Substitutions in a minibinder against tubulin-specific chaperone A

The target was tubulin-specific chaperone A from Microbotryomycetes.

Target sequence: MDAHQRQLSIKTGVVSRLRKELEAYRVEAETTRGEVTKMEEAQADEYEIRQRKRVLAETERMIPDSEQRLAKAVDDLEDAMEAAEDTHAESDEYKKAAEAVKTAPRPE

Starting binder sequence: MSEEEEKLLKKMKKELSKKAEKLFSLIEKEVKNPKKRGKALQKFYDSVTEIAEIMFAGDKEKFKEKLKELVEETKEDIKKANQ

This is the structural model for those sequences.
């Protein structure tokens, strides 16, 4: 396996893992927001609502950070694809990298 | 790369991917604080990347050692994050 194939495989893995992390934060934020809404509708204790909102805010702050790290990983993978394009464009590693770049979540 | 080397690499790739996915899920499930979970995940990802480099270097003994260390270290990091 040559250096281009190794770099494509490694960097695709990084994108894949950061993608999963970002999606998990987004799901958690959506879930926590729904919990806050339900607590407000049920007239739950104000202190408990405030603590749940603090968790929500912490999760929401992780989203921009995760998005930035994913964008960097995608840029790095694109650089590896460019370096490998002339000799590896038809390889399985290159095709998997292209799919990861295409399907990576984008900032809203 | 020989046919036997390709089969070994494929087996190591599958093992790493399977373990990494399981440990990722464990971190997501067990570490409730989002900031501490993010910190544990970053350390975990760095370790997975290191193991992948060892895997591609073909050092199967070191790969197995580092993969075992990843499992143990991740479980310990989860415990620390929840203290």
């Amino acid at each position: 396996m040559d250096a281009h194939q190794r770099q494509l495989s490694i960097k695709t893995g990084v994108v894949s893992r950061l993608r999963k992390e970002l999606e998990a934060y987004r799901v958690e934020a959506e879930t926590t927001r729904g919990e806050v809404t339900k607590m407000e509708e049920a007239q739950a204790d104000e202190y408990e609502i405030r603590q749940r909102k603090r968790v929500l805010a912490e999760t929401e702050r992780m989203i921009p950070d995760s998005e930035q790290r994913l964008a960097k990983a995608v840029d790095d993978l694109e650089d590896a694809m460019e370096a490998a394009e002339d000799t590896h464009a038809e390889s399985d590693e290159y095709k998997k990298a292209a799919e990861a770049v295409k399907t990576a979540p984008r900032p809203e | 790369m020989s046919e036997e080397e390709e089969k070994l690499l494929k087996k190591m790739k599958k093992e790493l991917s399977k373990k990494a996915e399981k440990l990722f899920s464990l971190i997501e499930k067990e570490v409730k604080n989002p900031k501490k979970r993010g910190k544990a995940l970053q350390k975990f990802y760095d370790s997975v990347t290191e193991i992948a480099e060892i895997m591609f270097a073909g050092d199967k003994e070191k790969f197995k050692e580092k993969l075992k260390e990843l499992v143990e270290e991740t479980k310990e990091d989860i415990k620390k994050a929840n203290q």

All structures and binding outcomes described here were computed rather than measured.

Round 1. With Y45F, the binder was predicted to bind the target far less avidly than the starting design, which served as the first reference. Binder Y45, in helix 2, had rested against target R17, L18 and E21 and hydrogen-bonded to the backbone of R17. Phenylalanine kept the ring without its hydroxyl, and no reliable bound arrangement emerged, suggesting that the starting design depended on that hydrogen bond.

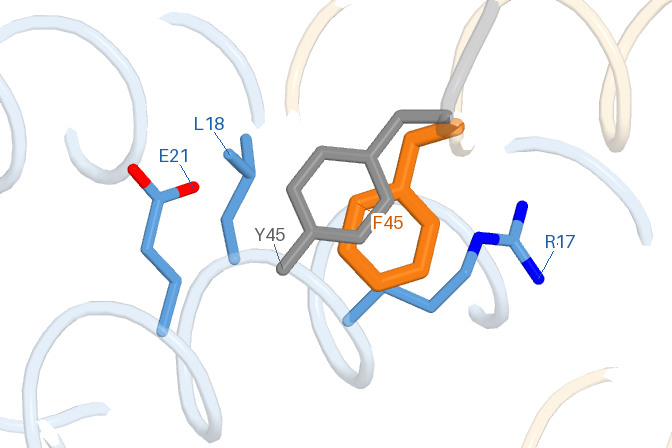
Y45F overlaid on the reference pose near target R17, L18 and E21, with the old side chain in gray, the new one in orange and target residues in blue. The close-ups each come from a single predicted structure, whose polar contacts are dashed; a bond that most other predictions lack is treated as absent in the text.

Round 2. The binder with E21L was expected to bind far less avidly than the reference. Binder E21, in helix 1, had formed a salt bridge with target K20, and the variant could not be placed on the target with confidence. Leucine cannot pair with a lysine's charge, so the missing salt bridge was a likely cause.

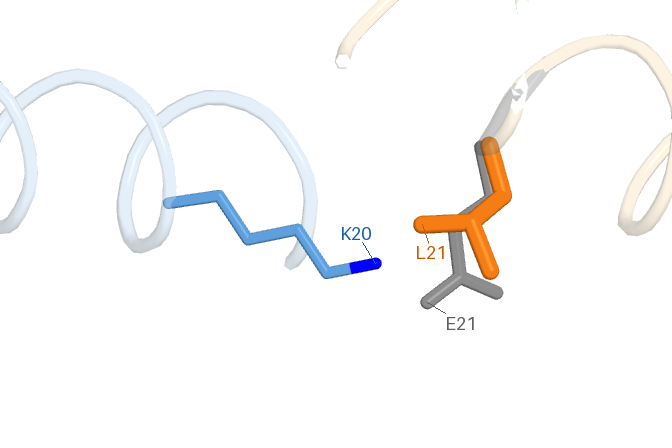
Binder E21L overlaid on the reference pose beside target K20.

Round 3. According to the prediction, L41Y made the binder far better at holding the target. Both leucine and tyrosine at this helix 2 position lay against target E21, so the contacts alone did not explain the gain. The broader ring may have covered the target surface more fully, with a hydroxyl suited to its polar surroundings. L41Y was carried forward in the new reference.

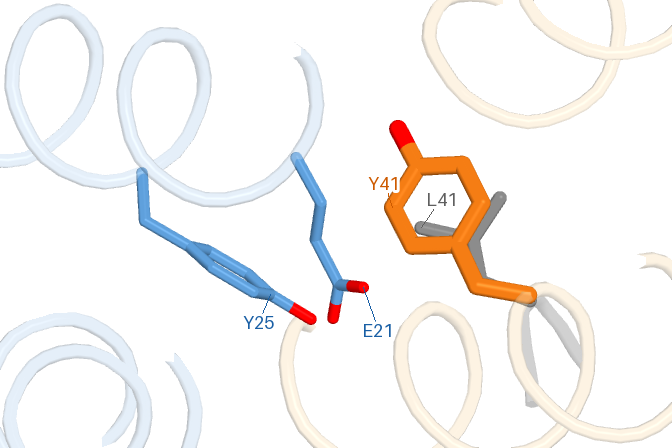
L41Y with target E21 and Y25.

Round 4. With Y41I in place, the modelled binder plausibly bound the target far worse. Isoleucine still touched target E21, but a hydrogen bond that binder Y45 made to that glutamate in the reference disappeared. A short, β-branched side chain was probably a poor replacement for the ring, with effects reaching the next helical turn. Y41 was retained.

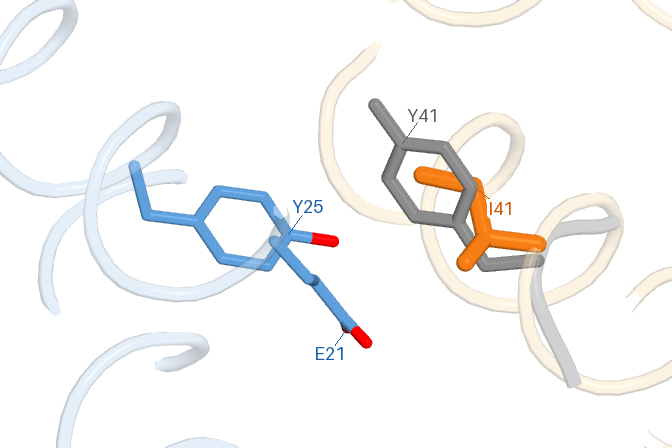
Y41I with target E21 and Y25.

Round 5. Much weaker binding was computed for F56A. Binder F56, in helix 2, had nestled against target M1, R6, S9 and I10, whereas the alanine variant yielded no trustworthy complex. A lone methyl group presumably could not cover the nonpolar surface offered by methionine, isoleucine and the arginine stem. The reference was unchanged.

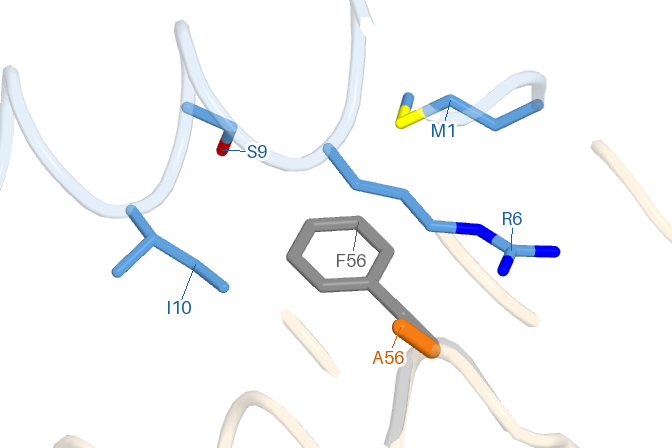
F56A superposed on the reference pose with target M1, R6, S9 and I10.

Round 6. With R37F, the binder was predicted to bind far less avidly. Binder R37, in helix 2, had been paired with target E28 in a salt bridge. The variant's position on the target was uncertain, so its contacts could not be read, but a neutral ring probably left the target carboxylate without a partner. R37 was kept.

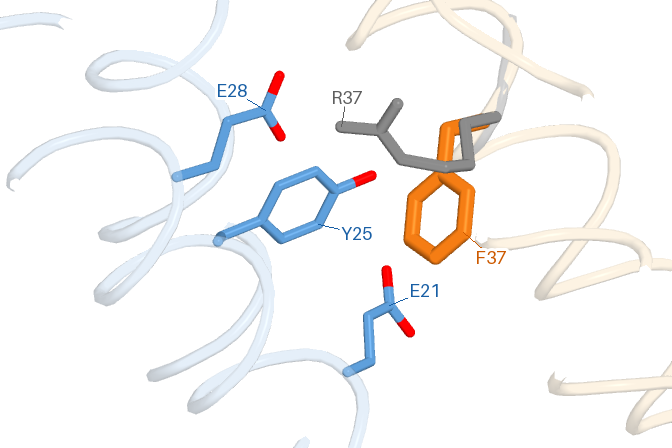
R37F superposed on the reference pose with target E21, Y25 and E28.

Round 7. The binder with E28K was expected to bind more avidly than the reference. Binder E28, in helix 1, had only grazed target A24, whereas lysine settled against it. Its longer hydrocarbon stem may have supplied the extra packing, and the charge reversal may have suited a target face bearing E21 and E28, although no new salt bridge appeared. The reference now carried E28K/L41Y.

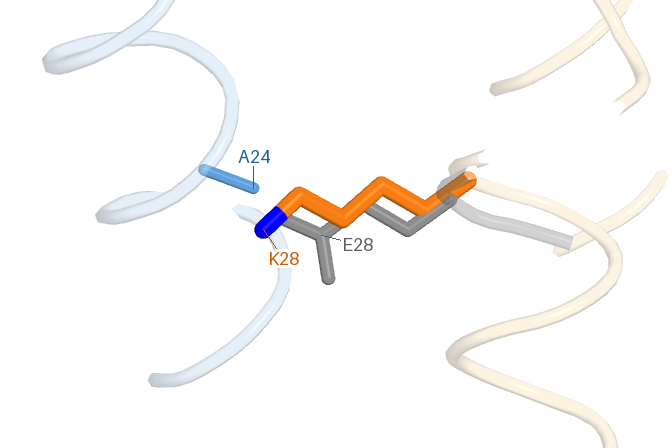
Binder E28K with target A24.

Round 8. According to the prediction, P34L made the binder far worse at holding the target. Binder P34, at the start of helix 2, had contacted target E58 and T59 and made a backbone hydrogen bond to target Y25. Leucine kept the packing and also reached target M62, while binder Y41 came to rest on Y25. However, the backbone bonds from binder positions 34 and 38 to Y25 were lost, as was the bond from binder Y45 to target E21. The added packing apparently could not make up for them, and P34 was kept.

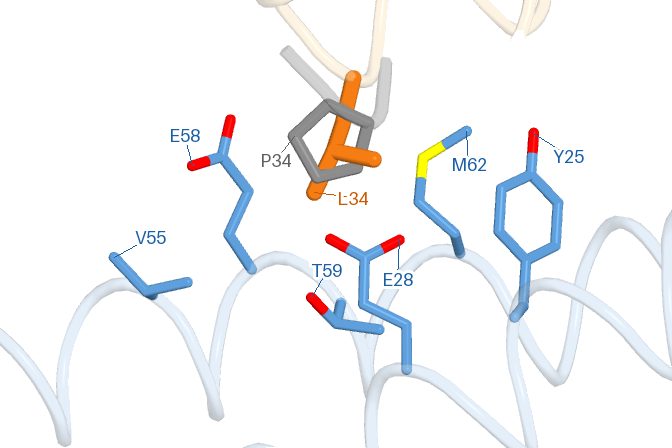
P34L with target Y25, E28, V55, E58, T59 and M62.

Round 9. With F56S in place, the modelled binder plausibly bound far worse. No dependable complex was obtained once the ring that had covered target M1, R6, S9 and I10 was gone. Polar serine thus fared like nonpolar alanine, which pointed to the loss of a large packing surface as the shared cause. F56 stayed.

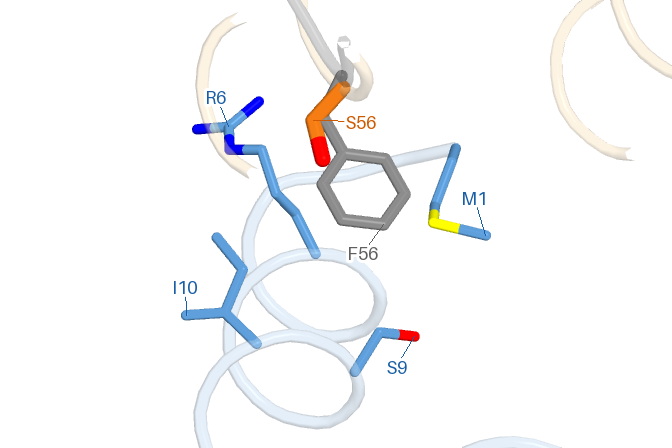
F56S overlaid on the reference pose with target M1, R6, S9 and I10.

Round 10. Much weaker binding was computed for R37L. The salt bridge to target E28 vanished, and leucine merely brushed target Y25. Elsewhere, binder K35 came close to the similarly charged target R61, and binder M1 lost contact with target M1. Together with R37F, this suggested that hydrophobic bulk could not replace the charge pair, and the substitution was dropped.

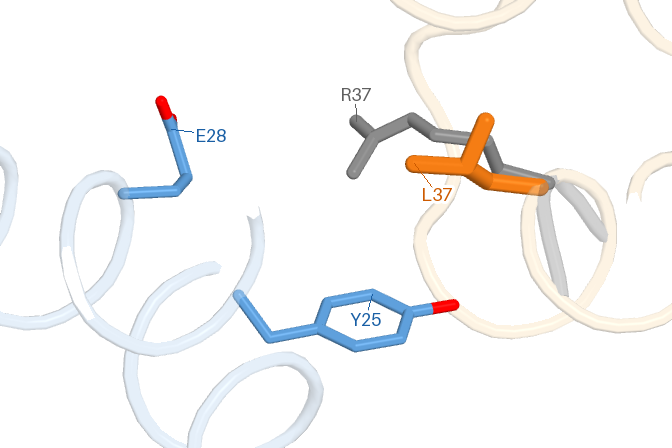
R37L with target Y25 and E28.

Round 11. With E53I, the binder was predicted to bind far less avidly. Binder E53, in helix 2, had leaned on target I10, and the variant had no well-defined binding mode. Isoleucine might have seemed a natural partner for another isoleucine, and the contacts did not explain the loss. The reference kept its glutamate.

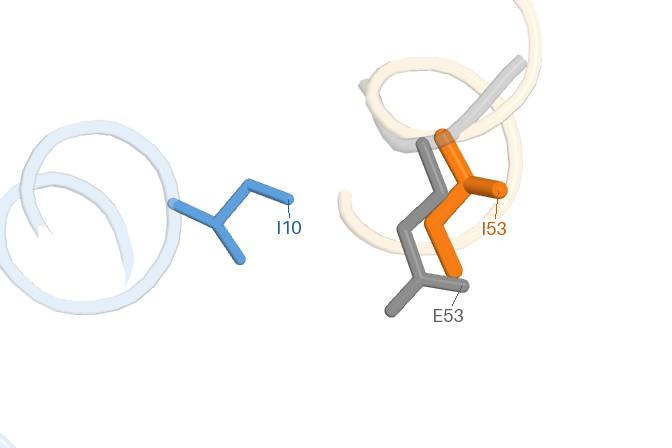
E53I overlaid on the reference pose beside target I10.

Round 12. The binder with P34D was expected to bind far less avidly than the reference. Proline had packed against target E58 and T59 with its backbone bonded to target Y25, while the aspartate variant could not be reliably positioned. Repulsion from E58 may have contributed. Since neutral leucine also fared badly, however, the shape and rigidity of proline probably mattered in themselves, and it remained in place.

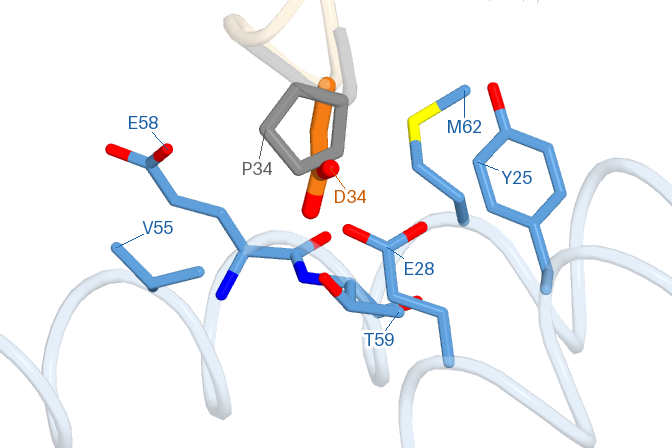
P34D superposed on the reference pose with target Y25, E28, V55, E58, T59 and M62.

Round 13. According to the prediction, A52K made the binder far worse at holding the target. Binder A52, in helix 2, had made only glancing contact with target I10, and the lysine variant gave no convincing complex. A position with little contact can still have little room, and a long, charged side chain may have crowded the target helix or been repelled by target R17. A52 was retained.

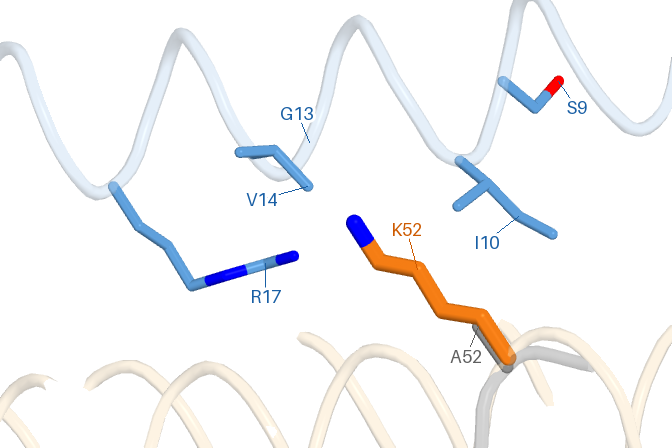
A52K superposed on the reference pose with target S9, I10, G13, V14 and R17.

Round 14. With Y45F in place, this time alongside E28K/L41Y, the modelled binder plausibly bound the target far better. Phenylalanine kept the packing against target R17, L18 and E21 but gave up the hydrogen bonds to the R17 backbone and to E21. Binder Q42 now hydrogen-bonded to target E21 and R69, and binder Y41 gained contact with target Y25, while the two chains' M1 residues parted. The substitution that had been so costly in round 1 therefore depended on its background. Possibly Y41 and K28 steadied the interface enough to make the hydroxyl dispensable, freeing target E21 for Q42. E28K/L41Y/Y45F became the reference.

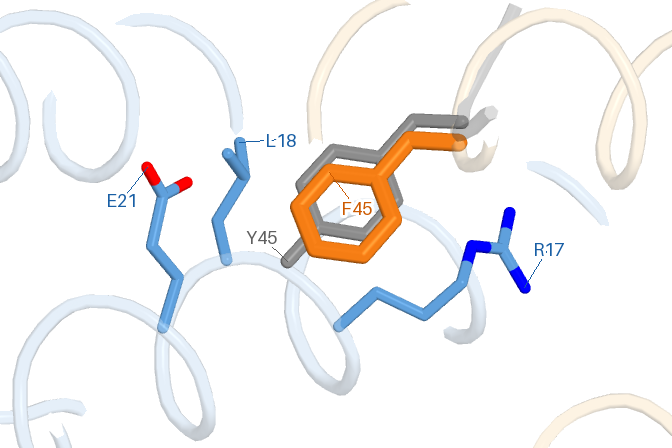
Y45F with target R17, L18 and E21.

Round 15. Weaker binding was computed for Y41L. Restoring the starting leucine preserved the contact with target E21 but removed that with target Y25, and binder F24 no longer rested on target E21. This agreed with round 3 and suggested that the ring was useful for spanning both target residues. Y41 was kept.

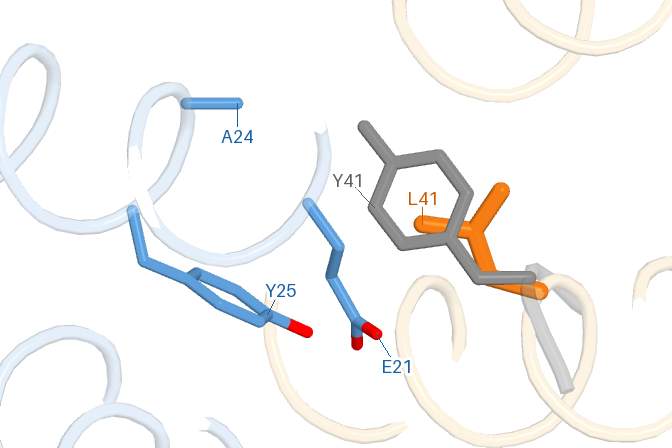
Y41L with target E21, A24 and Y25.

Round 16. With G38R, the binder was predicted to bind far less avidly. Binder G38, in helix 2, had hydrogen-bonded through its backbone to target Y25. Arginine replaced this bond with packing against target Y25 and M62 and brought its positive charge near target R69, from which binder Q42 disengaged. Repulsion and crowding were both likely contributors, and the substitution was not carried forward.

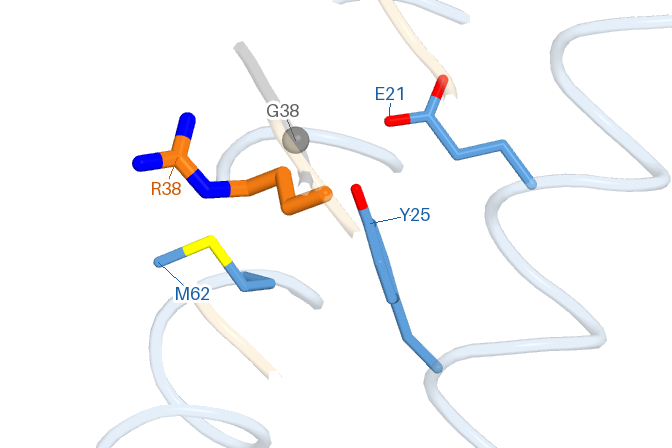
G38R with target E21, Y25 and M62.

Round 17. The binder with G38Y was expected to bind less avidly than the reference. Tyrosine preserved the backbone bond to target Y25, lay against target E21, Y25, M62, D65, S66 and R69, and hydrogen-bonded to R69. These richer contacts did not account for the decline. Fitting a large side chain where the helices approached closely may have carried a cost, milder here than with arginine. G38 stayed.

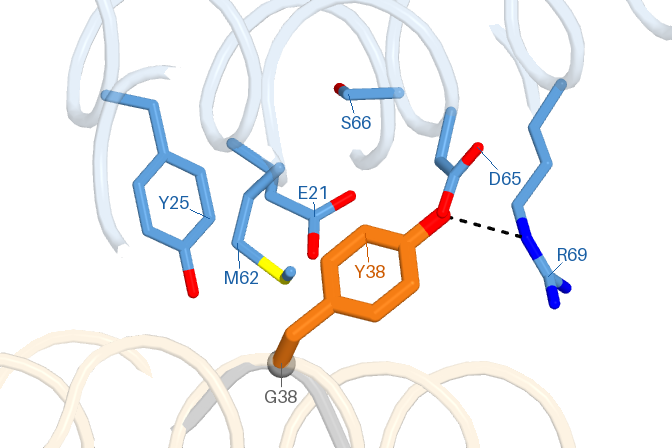
G38Y with target E21, Y25, M62, D65, S66 and R69.

Round 18. According to the prediction, E21D made the binder neither appreciably better nor worse at holding the target. In this reference, binder E21 was only marginally in touch with target K20, whereas aspartate formed a salt bridge with it. Such pairs often yield little net benefit when they compete with water, which may explain the similar outcome. The reference was unchanged.

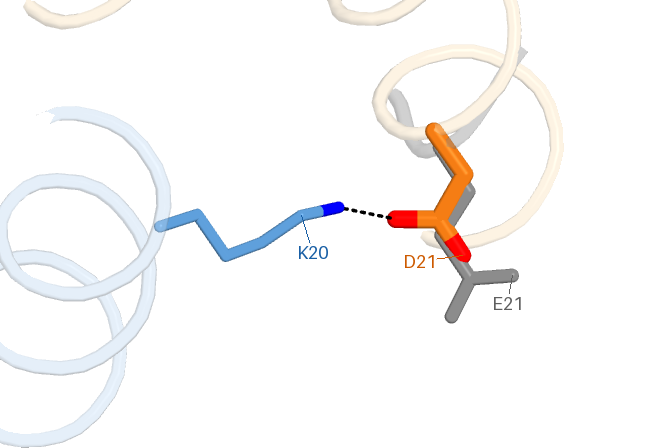
Binder E21D with target K20.

Round 19. With Y41I in place, now in the presence of K28 and F45, the modelled binder plausibly bound far worse. Isoleucine kept the contact with target E21 but lost that with target Y25, and renewed contact between binder M1 and target M1 did not compensate. As in round 4, a branched aliphatic side chain seemed unable to stand in for the ring, and Y41 was retained.

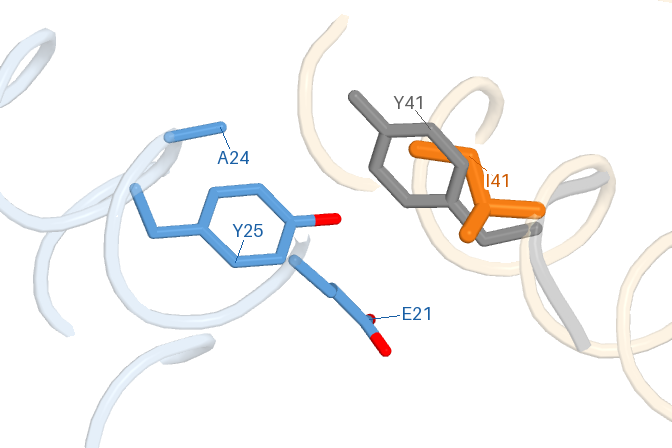
Y41I with target E21, A24 and Y25.

The best design overall was E28K/L41Y/Y45F, from round 14. It was predicted to bind far better than the starting design, and its interface was modelled with confidence.

Final binder sequence: MSEEEEKLLKKMKKELSKKAEKLFSLIKKEVKNPKKRGKAYQKFFDSVTEIAEIMFAGDKEKFKEKLKELVEETKEDIKKANQ

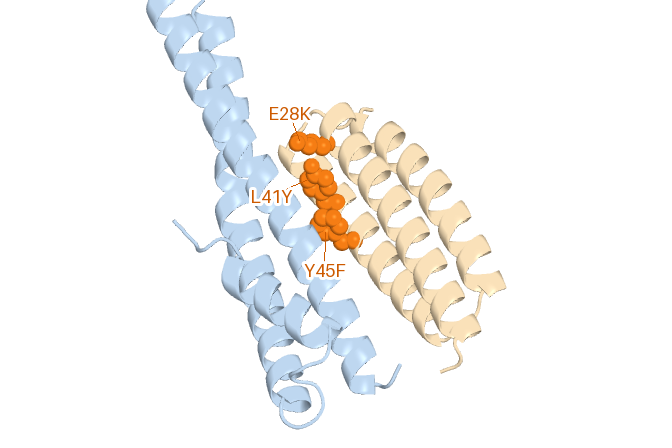
The whole final complex, with the target in pale blue, the binder in pale orange and the side chains of E28K/L41Y/Y45F as orange spheres.

The predictions favored an interface carried mainly by binder helix 2, with aromatic side chains at positions 41, 45 and 56. Binder Y41 spanned target E21 and Y25, binder F45 lay against target R17, L18 and E21, and binder F56 covered target M1, R6, S9 and I10. Phenylalanine was preferred at position 45 only with K28 and Y41 present, whose separate roles in that preference were not tested; the starting background favored tyrosine.

Near the start of helix 2, the predictions favored proline at 34 and glycine at 38, both bonded through the backbone to target Y25, and arginine at 37 opposite target E28. In helix 1, they favored lysine at 28 against target A24 and an acidic residue at 21 near target K20. Binder F24, K35, Q42, V48 and T49 also contacted the target in the final model but were never varied.

The predictions disfavored small residues at binder position 56, aliphatic ones at 41, hydrophobic replacements for the charged residues at 21, 37 and 53, leucine or aspartate at 34, bulky residues at 38 and lysine at 52. Extra contacts alone did not ensure tighter predicted binding, particularly when they came at the expense of the backbone hydrogen bonds to target Y25.